Nanobody design against a Streptomyces GIY-YIG nuclease family protein

The target was a GIY-YIG nuclease family protein from Streptomyces: MLVHNCNKNQGIYVFNDLTKPGHVYVGKTNDFNVRLAKHIQLGRLADKADAICVHVCGDDTELRITEHIFKDQFQKMGIKLSSGIEGYGRNLYNARKYAVQLELPFEK

The starting nanobody, numbered sequentially along its chain, was: QVQLVESGGGLAQAGGSLRLSCAASGRTSSIFAMAWFRQPPGKEREFVAAGIWRGGSTYYADSVKGRFTISRDNAKNTVYLQMNSLKPEDTAVYYCAALVLDGSGSNPLPTYWGQGTQVTVSS

Folding the sequences together gives this model.
């Protein structure tokens, strides 16, 4: 498992979706344990340990932008997603990119 | 944090075969997926094939399906691209890429690239 200890339960999770062979599920959550348990109940995931969880610090905006980055990067690698790309997260990402060109701290 | 080195490129005849290798070193435990891209002469880089490091899922561009196979050797941290039934249009610089999960930086999902290896297919 690539996840450091998930004591802080907020972040992005990734797993091979058992209900859509060859598709990867990417999602965000404020509580990995609750959300992964629901995916197990829905048959998408067999065990929480089969998911990779990445902790994300910050508020809901940062979480949504990070989820968009993951989905976008996976698609660029040719990976099929079972979850759709959320338009709200894409809009937030685009707005942050524009603000970064105006010398906000997000750009390095 | 992750270094990728491609090998196995060279000259092939149409209808022939080549096997490309991409050896990963460094923090390889964080690799989520590895992929092959190629850049034909005078064209933009394009996706060829990808494999999920965890699980067995593989993905192929339509132009290579049935001819190319991506595989890996986890003990050697190496991914392969077996290229069969080569065509002149497969001529390109082939690049290995790794998608890495990294929670410590400002980019949680960086992509690492190899140097590229030339594949030339003559008629």
């Amino acid at each position: 498992m690539l996840v450091h200890n998930c004591n802080k339960n907020q972040g992005i999770y990734v797993f091979n979706d058992l209900t859509k062979p060859g598709h990867v599920y990417v999602g965000k959550t404020n509580d990995f344990n609750v959300r992964l348990a629901k995916h197990i109940q829905l048959g998408r995931l067999a065990d929480k340990a089969d998911a990779i969880c990445v902790h994300v610090c910050g508020d809901d905006t940062e979480l949504r932008i990070t989820e968009h980055i993951f989905k976008d990067q996976f698609q660029k690698m040719g990976i099929k997603l079972s979850s759709g790309i959320e338009g709200y997260g894409r809009n937030l990402y685009n707005a942050r990119k524009y603000a970064v060109q105006l010398e906000l701290p997000f750009e390095k | 944090q992750v270094q990728l080195v491609e090998s196995g490129g060279g000259l092939a005849q149409a209808g022939g075969s080549l096997r490309l290798s991409c050896a990963a070193s460094g923090r390889t435990s964080s690799i989520f997926a590895m992929a092959w891209f190629r850049q034909p002469p005078g064209k933009e880089r394009e996706f060829v094939a990808a494999g999920i490091w965890r699980g067995g899922s593989t993905y192929y561009a339509d132009s290579v399906k049935g001819r190319f196979t991506i595989s890996r050797d986890n003990a050697k941290n190496t991914v392969y691209l077996q290229m069969n039934s080569l065509k002149p249009e497969d001529t390109a610089v082939y690049y290995c890429a790794a998608l890495v999960l990294d929670g410590s930086g400002s980019n949680p999902l960086p992509t690492y690239w190899g140097q590229g290896t030339q594949v030339t297919v003559s008629s």

All structures were computer models, and the binding outcomes were predicted from them rather than measured.

In round 1, p.Leu101Ile in CDR3 was predicted to strengthen binding, and the variant became the incumbent, the design on which further mutations were made. Leucine had rested against target Phe70, whereas isoleucine met target Ile52. Both are hydrophobic and equal in size, so branching nearer the backbone probably suited this surface better.

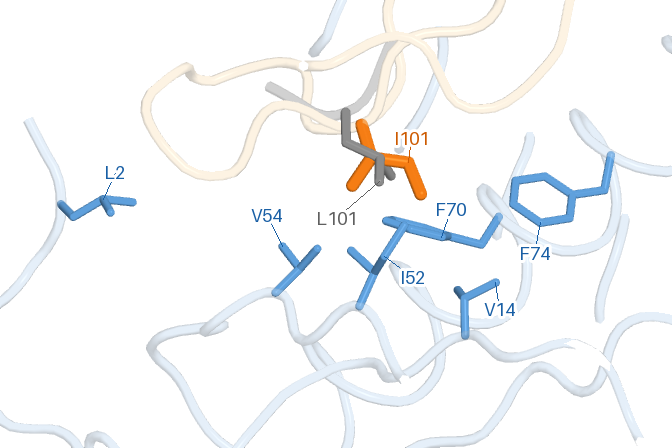
Binder p.Leu101Ile, with the old side chain gray, the new one orange, and target residues including Ile52, Phe70 and Phe74 blue. Here and below, any dashes link polar atoms that lie close in one sampled model; some don't hold up in repeat predictions, and the text doesn't count them.

Round 2 tried p.Ser104Thr in CDR3, which left predicted binding about the same and was not kept. Neither residue made lasting contact with the target, so the added methyl group apparently had nothing to engage.

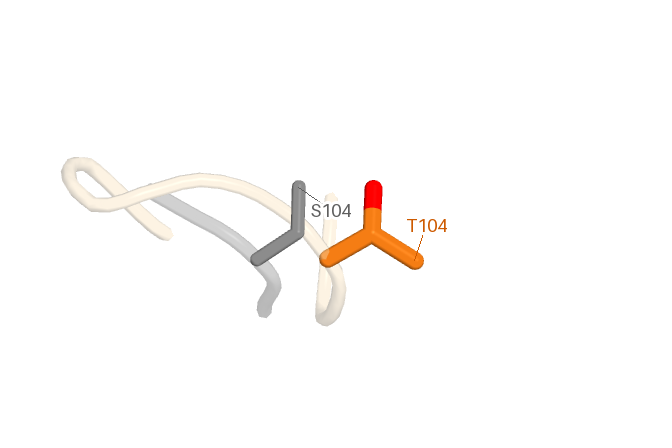
Binder p.Ser104Thr, with no target residue near enough to draw.

Round 3 paired p.Tyr59Arg in CDR2 with p.Leu109Phe in CDR3 and was predicted to weaken binding sharply. Binder Tyr59 had hydrogen-bonded to the backbone of target Gly22 and lain against Gly78, Ile79 and Lys80, while binder Leu109 fitted against target Phe70, Gln73 and Phe74. The variant could not be placed reliably; losing the tyrosine ring or crowding the target helix could each have been responsible.

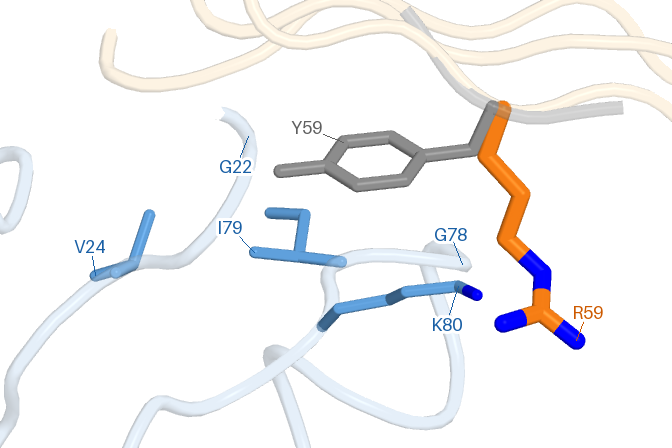
Binder p.Tyr59Arg beside target Gly22, Gly78, Ile79 and Lys80.

Together, p.Ile101Phe and p.Leu109Met in CDR3 were predicted to weaken binding greatly in round 4. The original branched side chains had covered target Ile52, Phe70, Gln73 and Phe74. No dependable binding arrangement emerged although both replacements were hydrophobic, suggesting that shape mattered too.

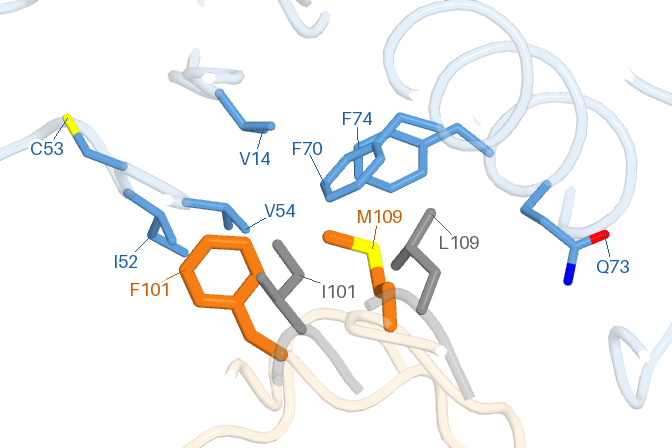
Binder p.Ile101Phe and p.Leu109Met, overlaid on the earlier complex near target Ile52, Phe70 and Phe74.

Round 5 combined p.Ile52Asn in CDR2 with p.Ser106Arg in CDR3, and predicted binding became much weaker. Binder Ile52 had touched target Ile79, while binder Ser106 had no regular partner. The variant's position was uncertain, and these contacts did not explain so large a loss.

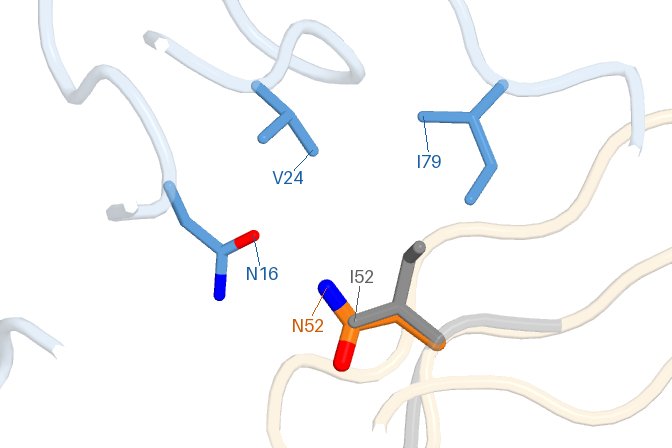
Binder p.Ile52Asn, overlaid on the earlier complex near target Asn16, Val24 and Ile79.

In round 6, p.Ile52Asn with p.Pro108Gly and p.Leu109Ile in CDR3 was also predicted to weaken binding severely. The replaced residues had contacted target Ile79 and the helix bearing Phe70, Gln73 and Phe74. Without a trustworthy model of the new complex, no single mutation could be blamed.

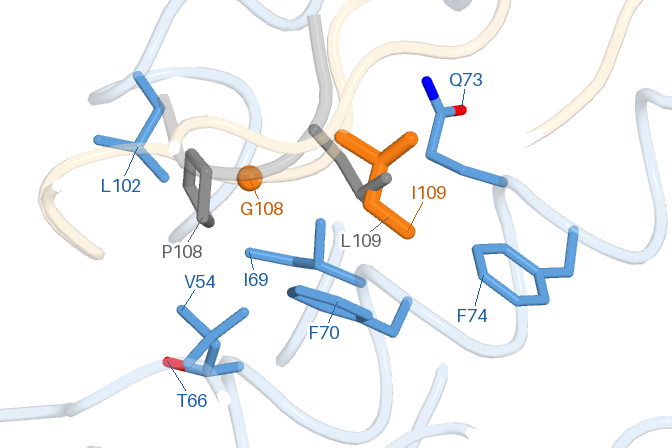
Binder p.Pro108Gly and p.Leu109Ile, overlaid on the earlier complex near target Phe70, Gln73 and Phe74.

Round 7 brought together p.Ser104Thr, p.Ser106Arg and p.Leu109Ile, which were predicted to strengthen binding and all entered the incumbent. Binder Ile109 retained leucine's contacts with target Phe70, Gln73 and Phe74, while binder Thr104 and Arg106, like the serines, had no steady partners. A better fit at position 109 was plausible, but that mutation was not tested alone.

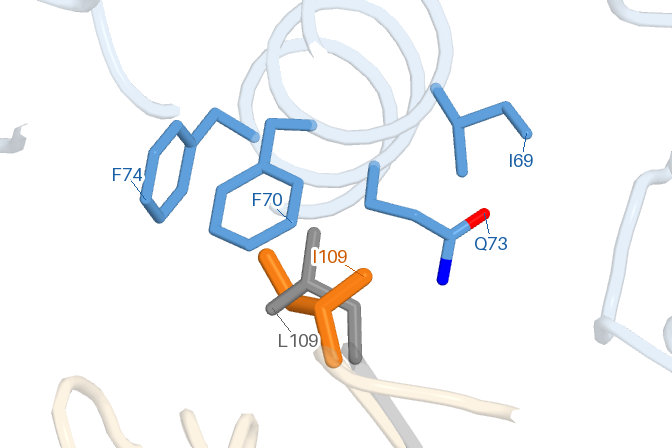
Binder p.Leu109Ile beside target Ile69, Phe70, Gln73 and Phe74.

For round 8, p.Ser57Asp in CDR2, p.Ile101Leu and p.Ile109Phe were predicted to weaken binding substantially. Binder Ser57 had only grazed target Gly22, but the two isoleucines had covered target Ile52, Phe70, Gln73 and Phe74. The new contacts were unresolved. Reversing round 1 may have contributed, as may the bulky ring at position 109.

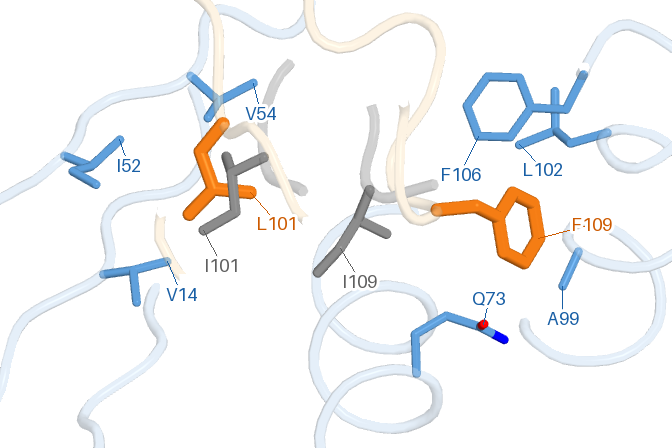
Binder p.Ile101Leu and p.Ile109Phe with target residues including Val14, Ile52, Val54 and Gln73.

On its own, p.Leu99Arg in CDR3 was predicted to weaken binding drastically in round 9. Leucine had nestled against target Phe74 and Met77, and the arginine variant found no convincing placement. A long, charged side chain probably suited this nonpolar patch poorly.

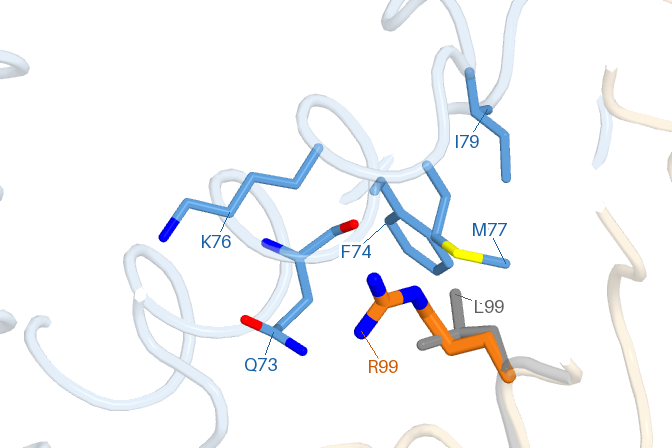
Binder p.Leu99Arg, overlaid on the earlier complex near target Gln73, Phe74 and Met77.

Round 10 introduced p.Arg54Asp and p.Ser57Glu in CDR2 alongside p.Leu99Ile, giving far weaker predicted binding. Binder Arg54 had formed a backbone hydrogen bond with target Asn16, binder Ser57 had brushed target Gly22, and binder Leu99 had met target Phe74 and Met77. With no reliable complex, the effects of added negative charge and altered branching could not be separated.

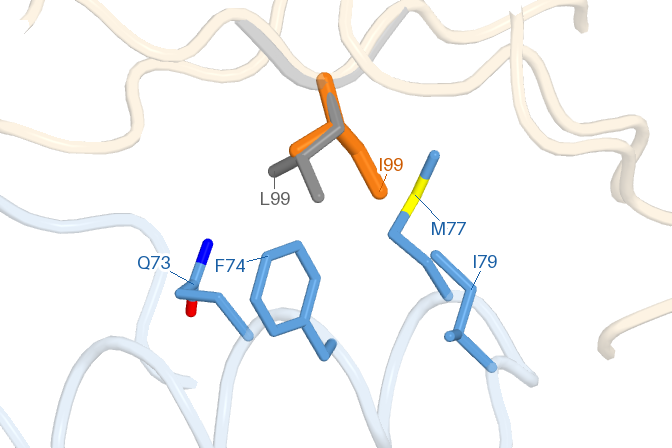
Binder p.Leu99Ile, overlaid on the earlier complex near target Phe74, Met77 and Ile79.

The CDR3 mutations of round 11, p.Ala98Pro, p.Leu99Phe and p.Asn107Thr, were predicted to weaken binding greatly. Binder Ala98 had lightly touched target Met77, and binder Asn107 had no stable contact. The variant's placement was doubtful; proline may have distorted the backbone, or phenylalanine overfilled leucine's space beside target Phe74 and Met77.

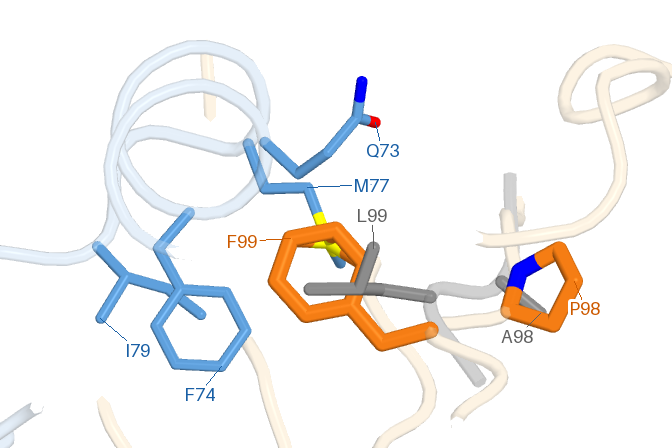
Binder p.Ala98Pro and p.Leu99Phe with target Gln73, Phe74, Met77 and Ile79.

Round 12 tested p.Pro108Gly alone, which was predicted to strengthen binding and was kept. Proline had leaned on target Phe70, whereas glycine only skimmed Phe70 and Val54, and the nanobody shifted. Binder Gly105 gained a backbone-to-backbone hydrogen bond with target His55, binder Arg106 formed a salt bridge with target Glu62, and binder Ile101 exchanged target Phe70 for Val14. Binder Phe32 lost contact with target Ile79. Replacing rigid proline with flexible glycine probably let CDR3 reach its new partners.

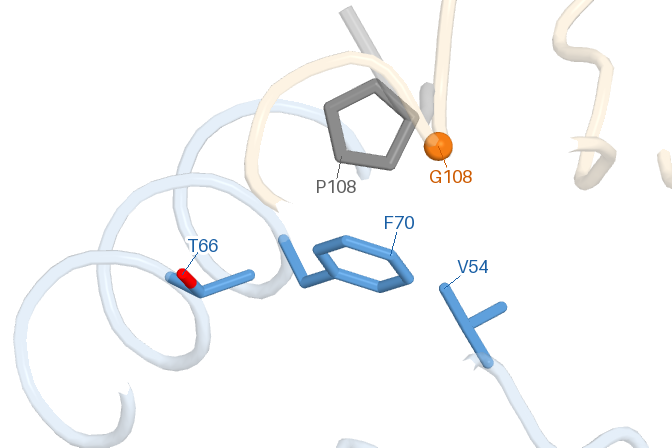
Binder p.Pro108Gly beside target Val54, Thr66 and Phe70.

With p.Ala97Ile, p.Gly105Thr and p.Arg106Gln in CDR3, round 13 was predicted to weaken binding sharply. Binder Ala97 had sat against target Met77, binder Gly105 had bonded to target His55, and binder Arg106 had paired with target Glu62 while lying along Ile65 and Ile69. No credible arrangement replaced these contacts. Glutamine cannot form a salt bridge, though extra bulk at either small residue could also have mattered.

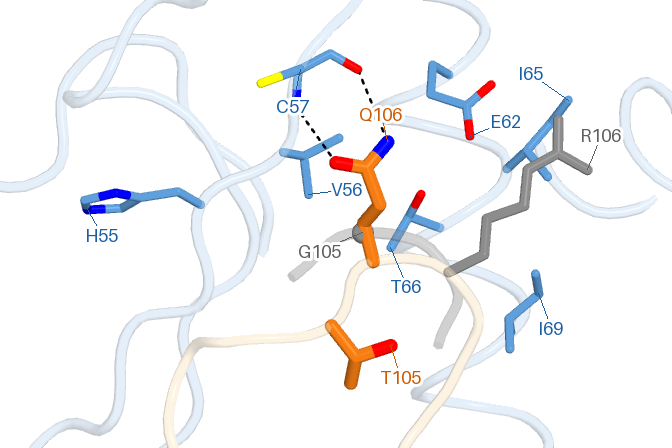
Binder p.Gly105Thr and p.Arg106Gln with target His55, Glu62, Ile65 and Ile69.

In round 14, p.Leu99Thr was predicted to weaken binding severely. Leucine's contacts with target Phe74 and Met77 gave way to an uncertain complex. Threonine is shorter and more polar, so this result and round 9 suggested a need for a leucine-sized hydrophobic side chain.

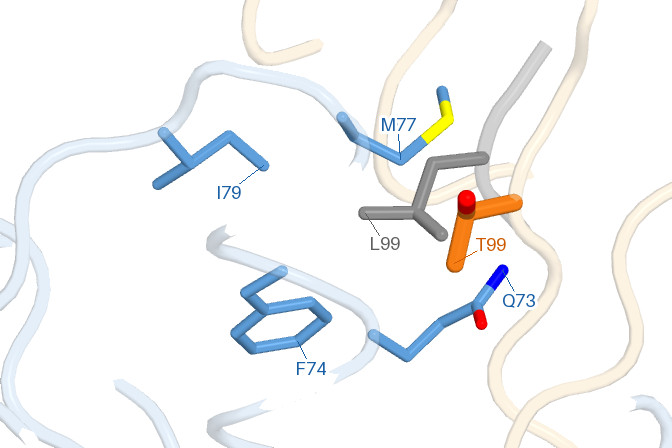
Binder p.Leu99Thr with target Gln73, Phe74, Met77 and Ile79.

Round 15 made p.Phe32Ala and p.Ala33Tyr in CDR1 plus p.Thr104Ile, and predicted binding fell steeply. Binder Phe32 had spanned target Val14, Val24, Ile52 and Phe74, binder Ala33 had just reached target Met77 and Ile79, and binder Thr104 had rested on target His55. The variant had no well-defined position. Removing the Phe32 ring was a plausible cause, though not an isolated one.

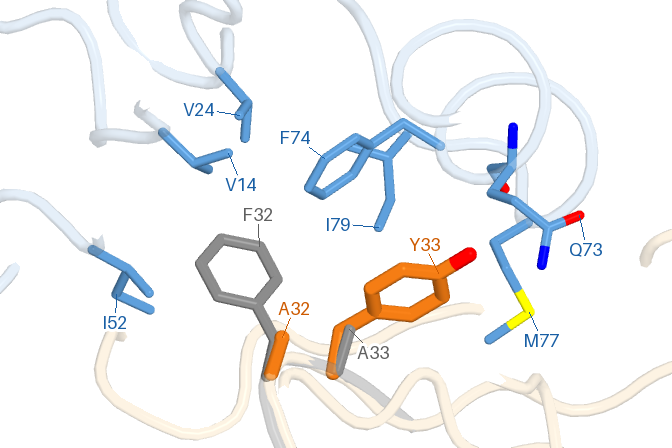
Binder p.Phe32Ala and p.Ala33Tyr, overlaid on the earlier complex near target Val14, Val24, Phe74 and Met77.

In round 16, p.Phe32Trp, p.Arg54Gly and p.Gly108Tyr were predicted to weaken binding by a wide margin. Larger rings replaced binder Phe32 in its hydrophobic patch and binder Gly108 beside target Val54 and Phe70, while the arginine side chain that had touched target Ile52 was removed. Crowding or lost CDR3 flexibility was possible, but the model was too uncertain to tell.

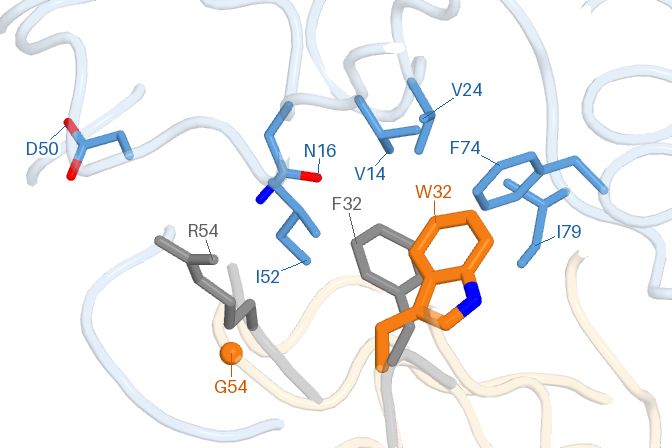
Binder p.Phe32Trp and p.Arg54Gly, overlaid on the earlier complex near target Val14, Asn16, Ile52 and Phe74.

Round 17 tested p.Pro110Gln in CDR3, which made little difference to predicted binding, so the incumbent stayed. Proline had made marginal contact with target Gln73, and glutamine had no steady partner. Binder Ile109 lost its backbone hydrogen bond to target Gln73, apparently at little cost.

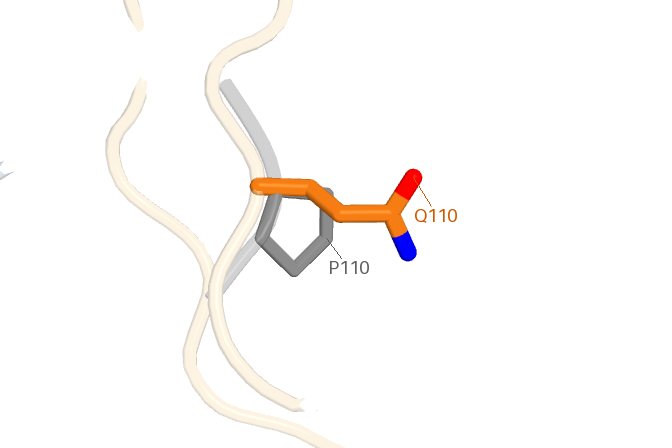
Binder p.Pro110Gln, with no target residue close enough to show.

Round 18 joined p.Ile52Asn to p.Pro110Gln; the pair was predicted to strengthen binding and was retained. Binder position 52 traded hydrophobic contact with target Ile79 for a hydrogen bond to target Asn16, and binder Ile101 gained target Phe74. Binder Gln110 again had no partner, and the Ile109 backbone bond was again lost. Because p.Pro110Gln alone had been neutral, the asparagine probably supplied the gain.

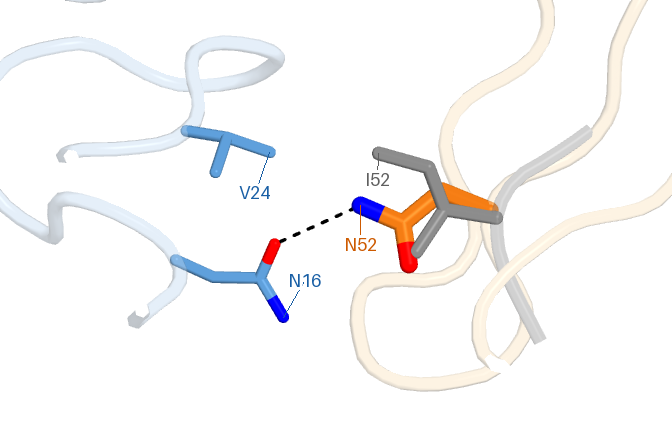
Binder p.Ile52Asn near target Asn16 and Val24, with the old binder overlaid on the new complex.

The round 18 design was the best overall and was predicted to bind far more strongly than the starting nanobody. It carried p.Ile52Asn, p.Leu101Ile, p.Ser104Thr, p.Ser106Arg, p.Pro108Gly, p.Leu109Ile and p.Pro110Gln.

Its sequence was: QVQLVESGGGLAQAGGSLRLSCAASGRTSSIFAMAWFRQPPGKEREFVAAGNWRGGSTYYADSVKGRFTISRDNAKNTVYLQMNSLKPEDTAVYYCAALVIDGTGRNGIQTYWGQGTQVTVSS

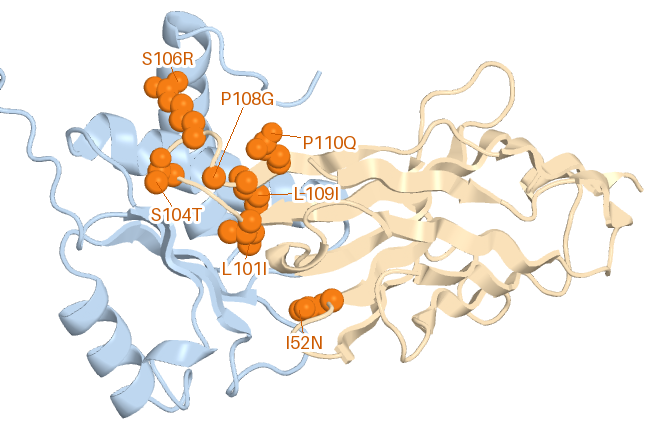
The final complex, with the target pale blue, the binder pale orange and side chains differing from the start as orange spheres.

Overall, the predictions favored closely fitted hydrophobic side chains over the target's Phe70, Phe74 and Met77 helix and its Val14, Val24 and Ile52 strand surface. On the binder, that meant aromatic Phe32, leucine at 99 and isoleucines at 101 and 109, with Ala35, Phe37, Phe47 and Ala97 surrounding target Met77. Around this core, they favored hydrogen bonds from binder Asn52, Tyr59, Gly105 and Thr111 to target Asn16, Gly22, His55 and Gln73, respectively, a positive binder Arg106 facing target Glu62, and flexible glycine at binder position 108.

The clearest thing to avoid was a charged or small polar residue at binder position 99. Larger aromatic residues at 32, 99, 101, 108 or 109 were also disfavored, though only tested alongside other mutations. Context mattered as well: every mutation in the rejected combinations of rounds 5 and 6 ended up in the design with the strongest predicted binding.